Mutating a minibinder against 6-carboxy-5,6,7,8-tetrahydropterin synthase

The target is 6-carboxy-5,6,7,8-tetrahydropterin synthase from Segatella. Its site consists largely of loops and the acidic end of the chain, bordered by helix and strand residues.

Target sequence: MYYIEKSLEVSASHHLNLSYESKCSNVHGHNWHIKVYCKSKTLNKDGMVEDFGAIKQRIHGVLDHADLNEVLPFNPTAENIARWITEQIPTCYKATVQESDNNIATYEED

Starting binder, a helical protein of 87 residues: QTAPQRLKSILQRLAREVARLRRIRGSRAALEALRQAIIDLREAYVEQIKASKANGDSAAEIERLYANAVHVKQLRMQVREMLEALQ

Structure prediction before any mutation:
Amino acid sequence: MYYIEKSLEVSASHHLNLSYESKCSNVHGHNWHIKVYCKSKTLNKDGMVEDFGAIKQRIHGVLDHADLNEVLPFNPTAENIARWITEQIPTCYKATVQESDNNIATYEED
Amino acid sequence: QTAPQRLKSILQRLAREVARLRRIRGSRAALEALRQAIIDLREAYVEQIKASKANGDSAAEIERLYANAVHVKQLRMQVREMLEALQ
Repeated sequence: MYYIEKSLEVSASHHLNLSYESKCSNVHGHNWHIKVYCKSKTLNKDGMVEDFGAIKQRIHGVLDHADLNEVLPFNPTAENIARWITEQIPTCYKATVQESDNNIATYEED
Repeated sequence: QTAPQRLKSILQRLAREVARLRRIRGSRAALEALRQAIIDLREAYVEQIKASKANGDSAAEIERLYANAVHVKQLRMQVREMLEALQ
């Protein structure tokens, strides 16, 4: 099994729809640190699991400088964003989404 | 039928099966079998994307394969949710 990891930084805003009052319900921005974990039993003809540029285009190309509530069809929690990332890249099995220095969410396929 | 057409037919069949098992509240065994079939289809799409890129297929053909692979991943999540709901 071959494994790769791609790190991305995204500047984006969001707000959260919550069942309780919170400052997170107001629009605010983060510098999001994202890690995309991909694997494959085989390499392509160029010797890669996945092109790192393609990962960037499919994730950063959608999220960077965006309002996440407009570009994503769900409540954009770090957890939901991590899951969405794994869906966009066929070889991806795990993603981490760091919204701040101390707050990191992980989604891993079962 | 081409390889991409064959994979699309399997995808459509598995999507219908996900919908059916959701309606009838399918057994754990049926859901586990469906989950495995979805995993196998995702692997087939990964290999088909590699093959299509190596063959020089059009960008549009490759993007359709990616869009279908996204759909396969979404079906996997739906089956996971149904399995978790049985606990």

All structures and binding effects here are computed predictions, not experimental measurements. Each design is compared with the reference, the best design so far, and every mutation is in the binder.

1. Val70, in helix 3, only grazes target Glu87 and Gln88. True or false: Val70Arg is expected to cost binding. Prediction: False; binding improves, and this becomes the reference. Arginine lies against both residues, and its longer reach near an acidic side chain may outweigh its closeness to positive target Arg58. Binder Lys73 also gains contact with target Thr86, while binder Arg80 loses its hydrogen bond to target Tyr107.

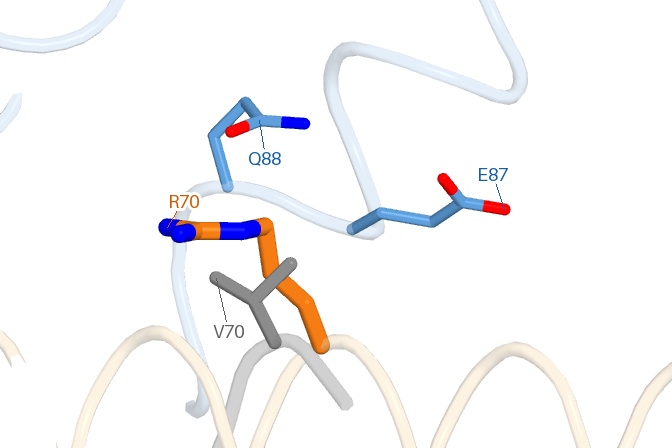
Val70Arg with target Glu87 and Gln88; close-ups show the old side chain in gray, the new in orange and target residues in blue. Throughout, dashed lines are the polar contacts of just the one model drawn; a bond that most other predictions lack is treated as absent in the text.

2. Arg35, in helix 2, binds target Asp110 through a salt bridge and a backbone hydrogen bond, while Glu63, in helix 3, pairs with target Arg58. What happens to modelled binding with Arg35Asn/Glu63Gln? Prediction: It deteriorates sharply. Asn35 loses touch with the target, and Gln63 only hydrogen-bonds to Arg58. The lost charge pairs probably explain this, although binder Arg80 picks up a salt bridge to Asp110.

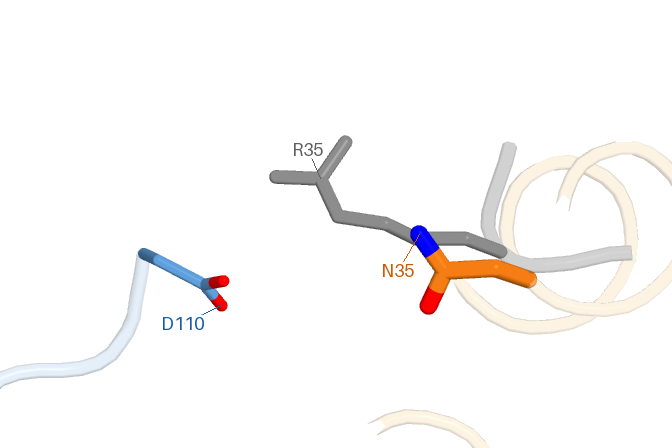
Arg35Asn with target Asp110.

3. Met82, in helix 3, has no lasting contact with the target. What is the expected net effect of Met82Leu? Prediction: Essentially none, so the reference stands. Leucine also stays clear of the target, making this a mild hydrophobic exchange outside the interface.

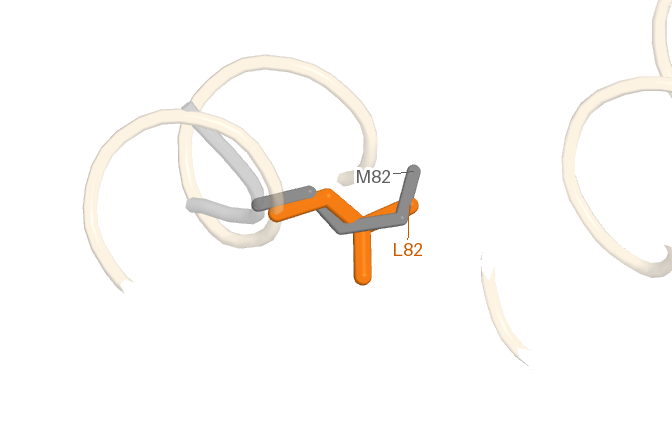
Met82Leu, with no target residue near enough to draw.

4. In helix 3, Glu61 stays off the target and Ala69 rests on target Pro90. True or false: Glu61Ala/Ala69Val weakens modelled binding. Prediction: False; binding gains, and both mutations are carried forward. Ala61 makes no contact, Val69 stays on Pro90, and binder Arg70 slips off target Gln88. Valine may cover the proline ring more fully, but neither mutation is tested alone.

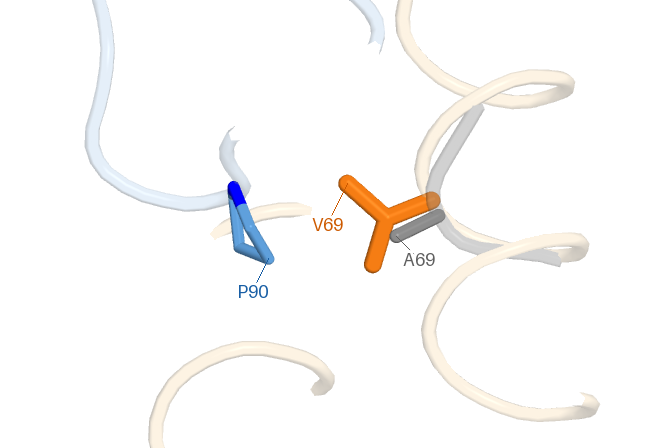
Ala69Val with target Pro90.

5. Arg42, in helix 2, forms a salt bridge with target Glu109 and hydrogen-bonds to the Pro90 backbone. Tyr66, in helix 3, lies against target Arg58 and Pro90. How does computed binding respond to Arg42Gln/Tyr66Phe? Prediction: It stays about level, and the reference is unchanged. Gln42 hydrogen-bonds to Glu109, Phe66 keeps the tyrosine's contacts, and binder Val46 loses touch with target Thr91. Both mutations could be neutral, or they could cancel.

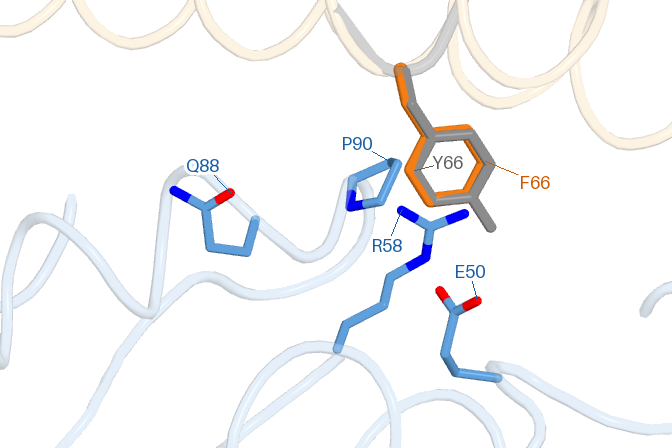
Tyr66Phe with target Glu50, Arg58, Gln88 and Pro90.

6. Binder Arg42 still engages target Glu109 and the Pro90 backbone. What is the expected net effect of Arg42Gln alone? Prediction: A net gain, giving a new reference. Glutamine replaces those links with a hydrogen bond to Glu109. The contacts do not explain the gain, though a smaller, neutral residue may fit better among the binder's nearby positive charges. By comparison, Tyr66Phe seems to have offset this benefit in design 5.

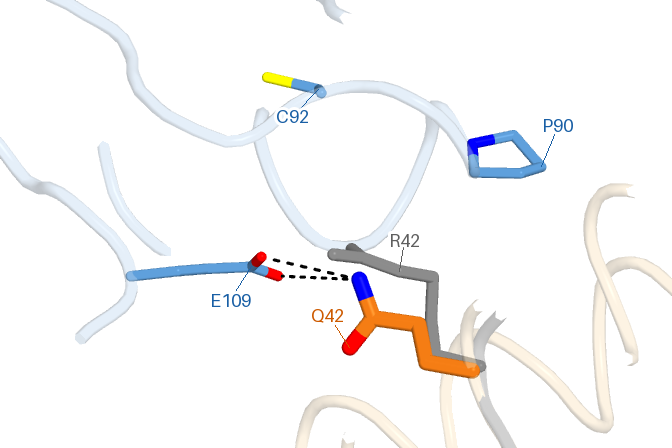
Arg42Gln with target Pro90, Cys92 and Glu109.

7. Met77, in helix 3, leans on target Arg83. True or false: Met77Glu lowers predicted binding. Prediction: False; binding is roughly retained, but the reference keeps methionine. Glutamate touches Arg83 and hydrogen-bonds to target Tyr107. Meanwhile, binder Arg76 loses its salt bridge to target Asp110 and binder Arg80 its bond to the target Glu108 backbone, so gains and losses may balance.

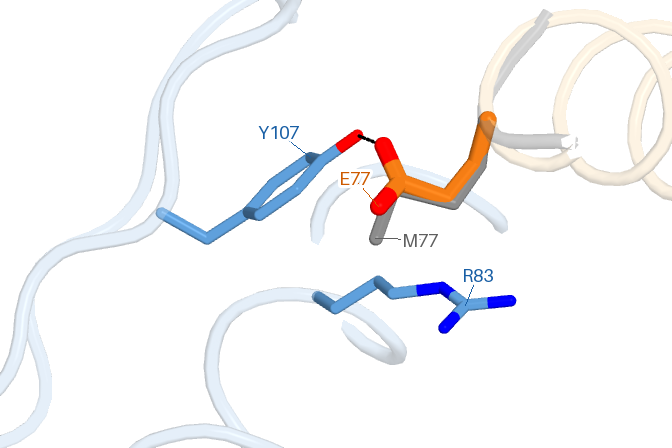
Met77Glu with target Arg83 and Tyr107.

8. In helix 2, Gln42 hydrogen-bonds to target Glu109, while Lys50 bonds to target Ser40 and Thr42 and touches Asn44. What happens to modelled binding with Gln42Asn/Lys50Arg? Prediction: It improves, and the pair enters the reference. Asn42 switches to the target Pro90 backbone. Arg50 keeps the lysine's partners, adding contact with target Leu43 and a bond to the Val49 backbone, though binder Lys73 lets go of the target Ile89 backbone. Arginine's broad hydrogen-bonding head plausibly suits this loop, but either mutation could supply the gain.

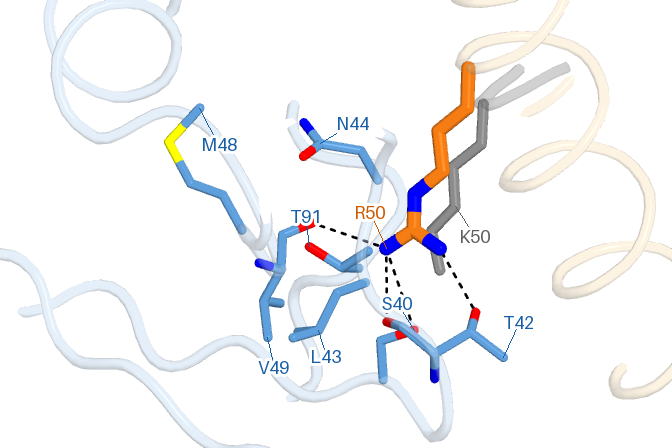
Lys50Arg with target Ser40, Thr42, Leu43, Asn44 and Val49.

9. Binder Glu63 pairs with target Arg58, and binder Tyr66 covers Arg58 and Pro90. What net effect is expected from Glu63Asp/Tyr66Gly? Prediction: A net loss. Neither new residue holds on to the target. Aspartate keeps the charge but may lack the reach, while glycine removes the ring and may loosen the helix.

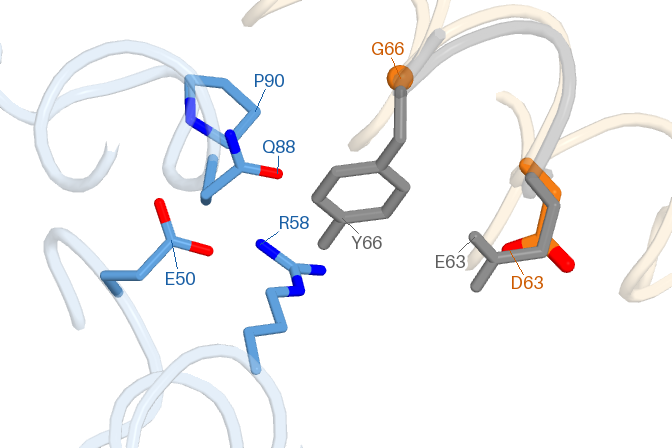
Glu63Asp/Tyr66Gly with target Glu50, Arg58, Gln88 and Pro90.

10. Binder Val69 sits on target Pro90, and binder Arg70 touches target Glu87, near Arg58. True or false: Val69Leu/Arg70Lys costs modelled binding. Prediction: True, and the loss is large. The new residues still touch Pro90 and Glu87, but binder Arg35 and Asn42 lose their backbone bonds to target Asp110 and Pro90, respectively. Altered side-chain shapes may shift the whole binder; the local contacts explain little.

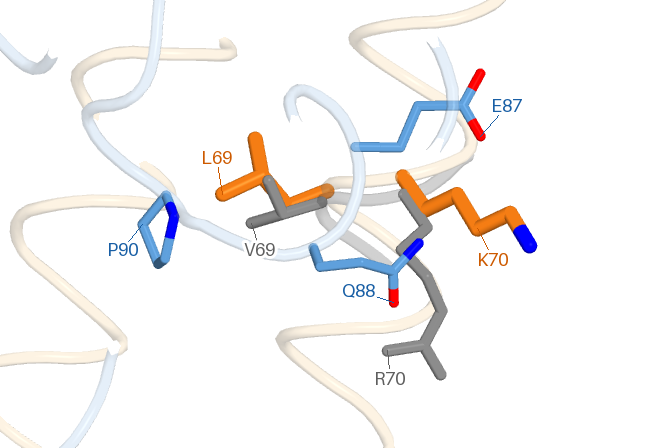
Val69Leu/Arg70Lys with target Glu87, Gln88 and Pro90.

11. In helix 2, Val46 rests against target Pro90 and Thr91, and Ala54 against target Lys45. How does computed binding fare with Val46Thr/Ala54Val? Prediction: It stays about level, and neither mutation is kept. Thr46 only brushes its partners, while Val54 remains on Lys45. These positions appear tolerant, unless small effects cancel.

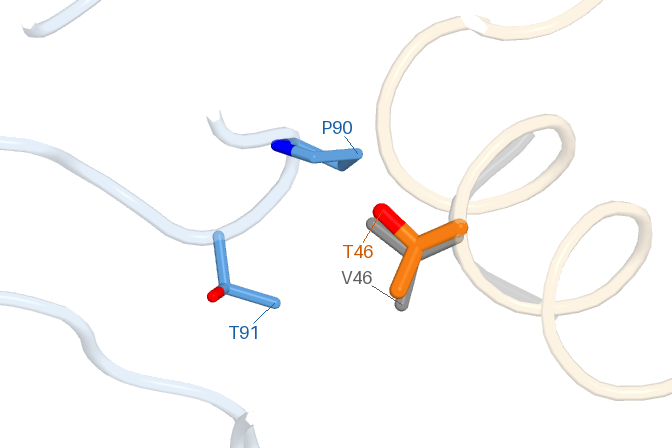
Val46Thr with target Pro90 and Thr91.

12. In helix 3, Arg76 forms salt bridges with target Glu109 and Asp110, while Arg80 bonds to the target Glu108 backbone and touches Asp110. What is the expected net effect of Arg76Met/Arg80Val? Prediction: A large loss. The binder no longer has a reliably predicted placement, so new contacts cannot be assigned. Hydrophobic side chains probably cannot replace positive charges against this acidic tail.

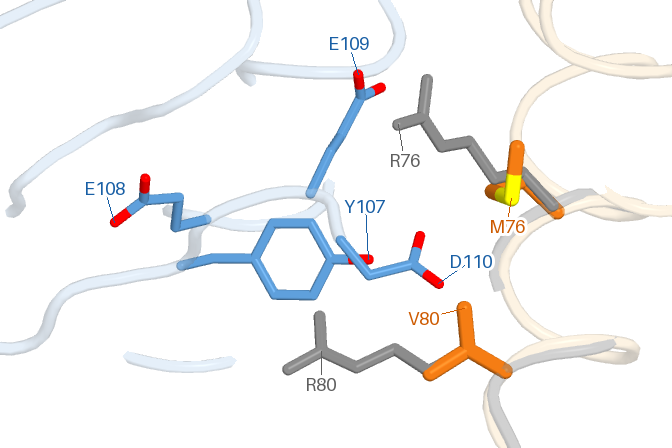
Arg76Met/Arg80Val, laid onto the reference's pose, with target Tyr107, Glu108, Glu109 and Asp110.

13. In helix 2, Glu43 skims target Lys41, and Arg50 hydrogen-bonds to target Ser40, Thr42 and Val49. True or false: Glu43Lys/Arg50Glu reduces predicted binding. Prediction: True, by a wide margin. Lys43 makes no lasting contact, Glu50 engages only target Asn44, and binder Glu47 loses its bond to target Thr42. Unlike lysine or arginine, glutamate cannot donate hydrogen bonds to the loop's oxygens, a likely cause, though Lys43 may contribute.

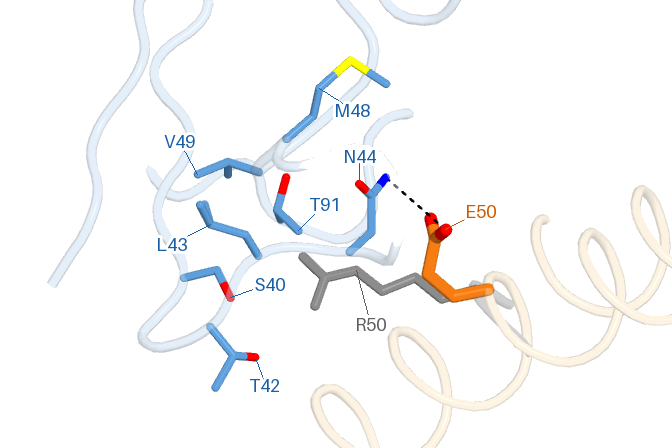
Arg50Glu with target Ser40, Thr42, Leu43, Asn44 and Val49.

14. Binder Tyr66 lies against target Arg58 and Pro90. What happens to modelled binding with Tyr66Trp? Prediction: It deteriorates greatly. Tryptophan keeps those contacts and also reaches target Gln88 and Ile89, so touching more residues does not ensure a better fit. Its larger ring system may be too bulky for a space that accommodates tyrosine.

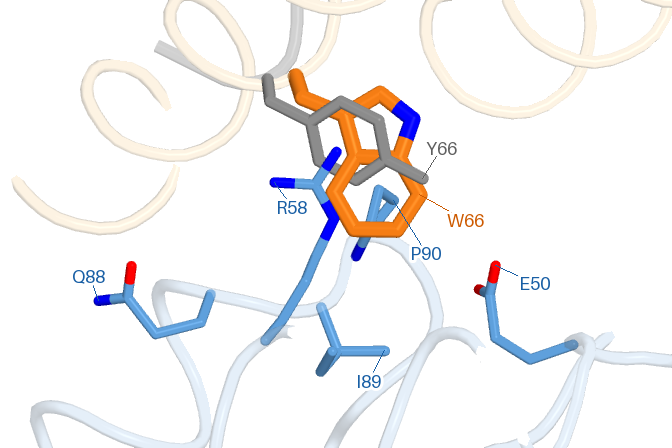
Tyr66Trp with target Arg58, Gln88, Ile89 and Pro90.

15. Binder Arg35 and Arg76 both form salt bridges with target Asp110, and Arg76 also pairs with target Glu109. What net effect is expected from Arg35Leu/Arg76Val? Prediction: A heavy loss. Both new residues fall out of contact, and binder Lys73 and Arg80 lose links to target Thr86 and Glu108, respectively. As in designs 2 and 12, removing positive charge beside the tail is the probable cause.

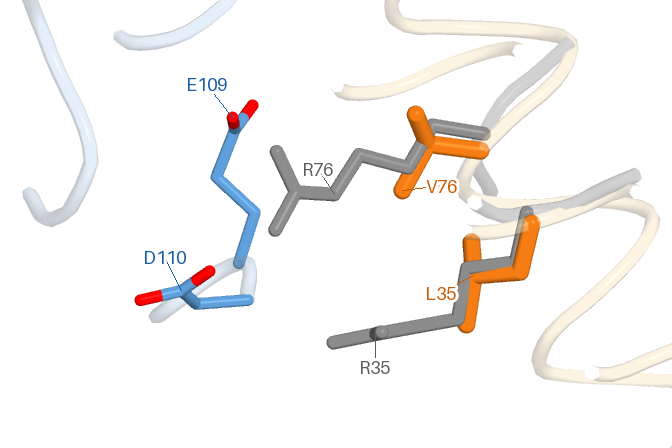
Arg35Leu/Arg76Val with target Glu109 and Asp110.

16. Binder Asn42 hydrogen-bonds to the target Pro90 backbone. True or false: Asn42Phe costs computed binding. Prediction: True; much is lost. Phenylalanine meets the proline without that bond, and binder Arg35 detaches from target Asp110. New salt bridges, from binder Glu43 to target Lys41 and binder Arg80 to Asp110, do not compensate. The rigid, nonpolar ring may disturb a spot better suited to modest polar residues.

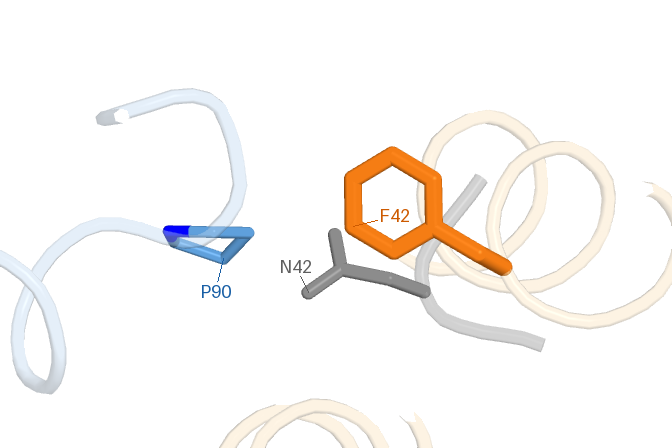
Asn42Phe with target Pro90.

17. Ile49, in helix 2, contacts target Pro90. Lys73, in helix 3, also lies against Pro90, bonds to the target Thr86 and Cys92 backbones, and pairs with target Glu109. How does modelled binding respond to Ile49Val/Lys73Arg? Prediction: It deteriorates. Val49 only grazes Pro90. Arg73 keeps the polar links and adds a bond to the target Ile89 backbone, but no longer nestles against Thr86 or Pro90. Looser packing around the proline, from either mutation, may be responsible.

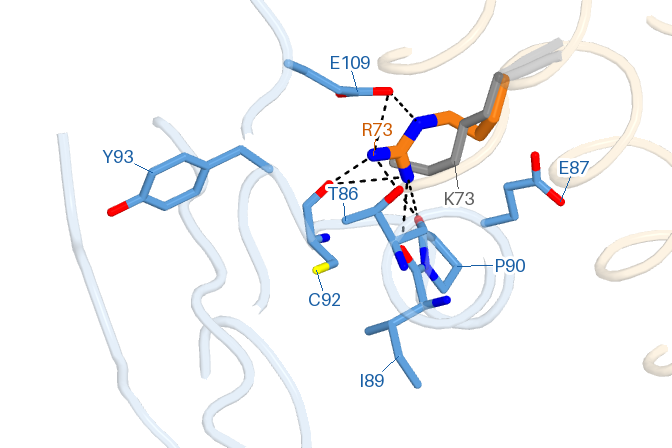
Lys73Arg with target Thr86, Glu87, Ile89, Pro90, Cys92 and Glu109.

18. Ala19, in helix 1, has no lasting target contact. What is the expected net effect of Ala19Val? Prediction: No appreciable effect, so the reference stands. Valine also remains outside the interface, and the binder seems to tolerate the added bulk.

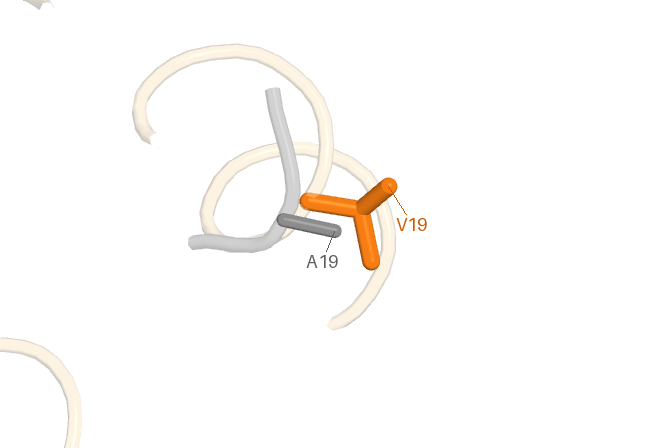
Ala19Val, with no target residue near enough to draw.

The best design overall is design 8, which carries Arg42Asn/Lys50Arg/Glu61Ala/Ala69Val/Val70Arg relative to the start. It is predicted to bind far better than the starting binder, with a confidently modelled interface.

Final sequence: QTAPQRLKSILQRLAREVARLRRIRGSRAALEALRQAIIDLNEAYVEQIRASKANGDSAAAIERLYANVRHVKQLRMQVREMLEALQ

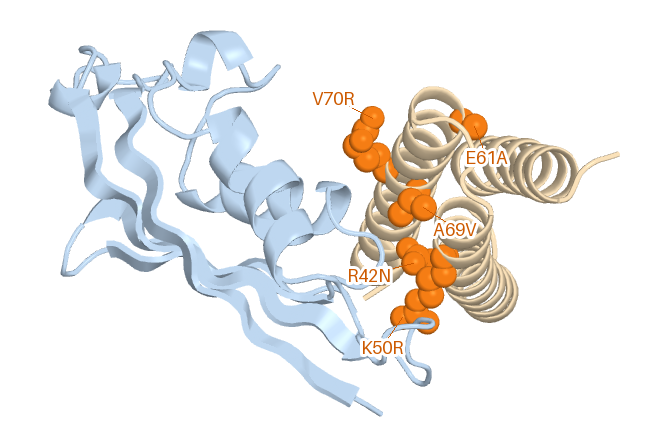
The whole final complex, with the target in pale blue, the binder in pale orange and side chains that differ from the start as orange spheres.

What does this target want from a binder? The predictions favor positive charge along its acidic tail, Glu108 to Asp110, supplied by binder Arg35, Arg76 and Arg80. At the target loop from Ser40 to Val49, they favor a long hydrogen-bond donor, with binder Arg50 supported by Glu47. Around target Pro90, they favor closely fitted side chains: binder Val46, Ile49, Tyr66 and Val69, with Lys73 reaching the neighboring backbone and Glu109. Binder position 42 does best with a neutral amide, position 70 with arginine beside target Glu87, and position 63 with glutamate facing target Arg58.

The predictions argue against removing the tail-facing arginines, putting an acid at binder position 50, placing phenylalanine at 42, or using tryptophan or glycine at 66. Even the conservative pairs Val69Leu/Arg70Lys and Ile49Val/Lys73Arg are disfavored, while the substitutions tried at binder positions 19, 46, 54, 77 and 82 appear tolerated. Since many mutations come in pairs, the clearest single-residue evidence concerns positions 42, 66 and 70.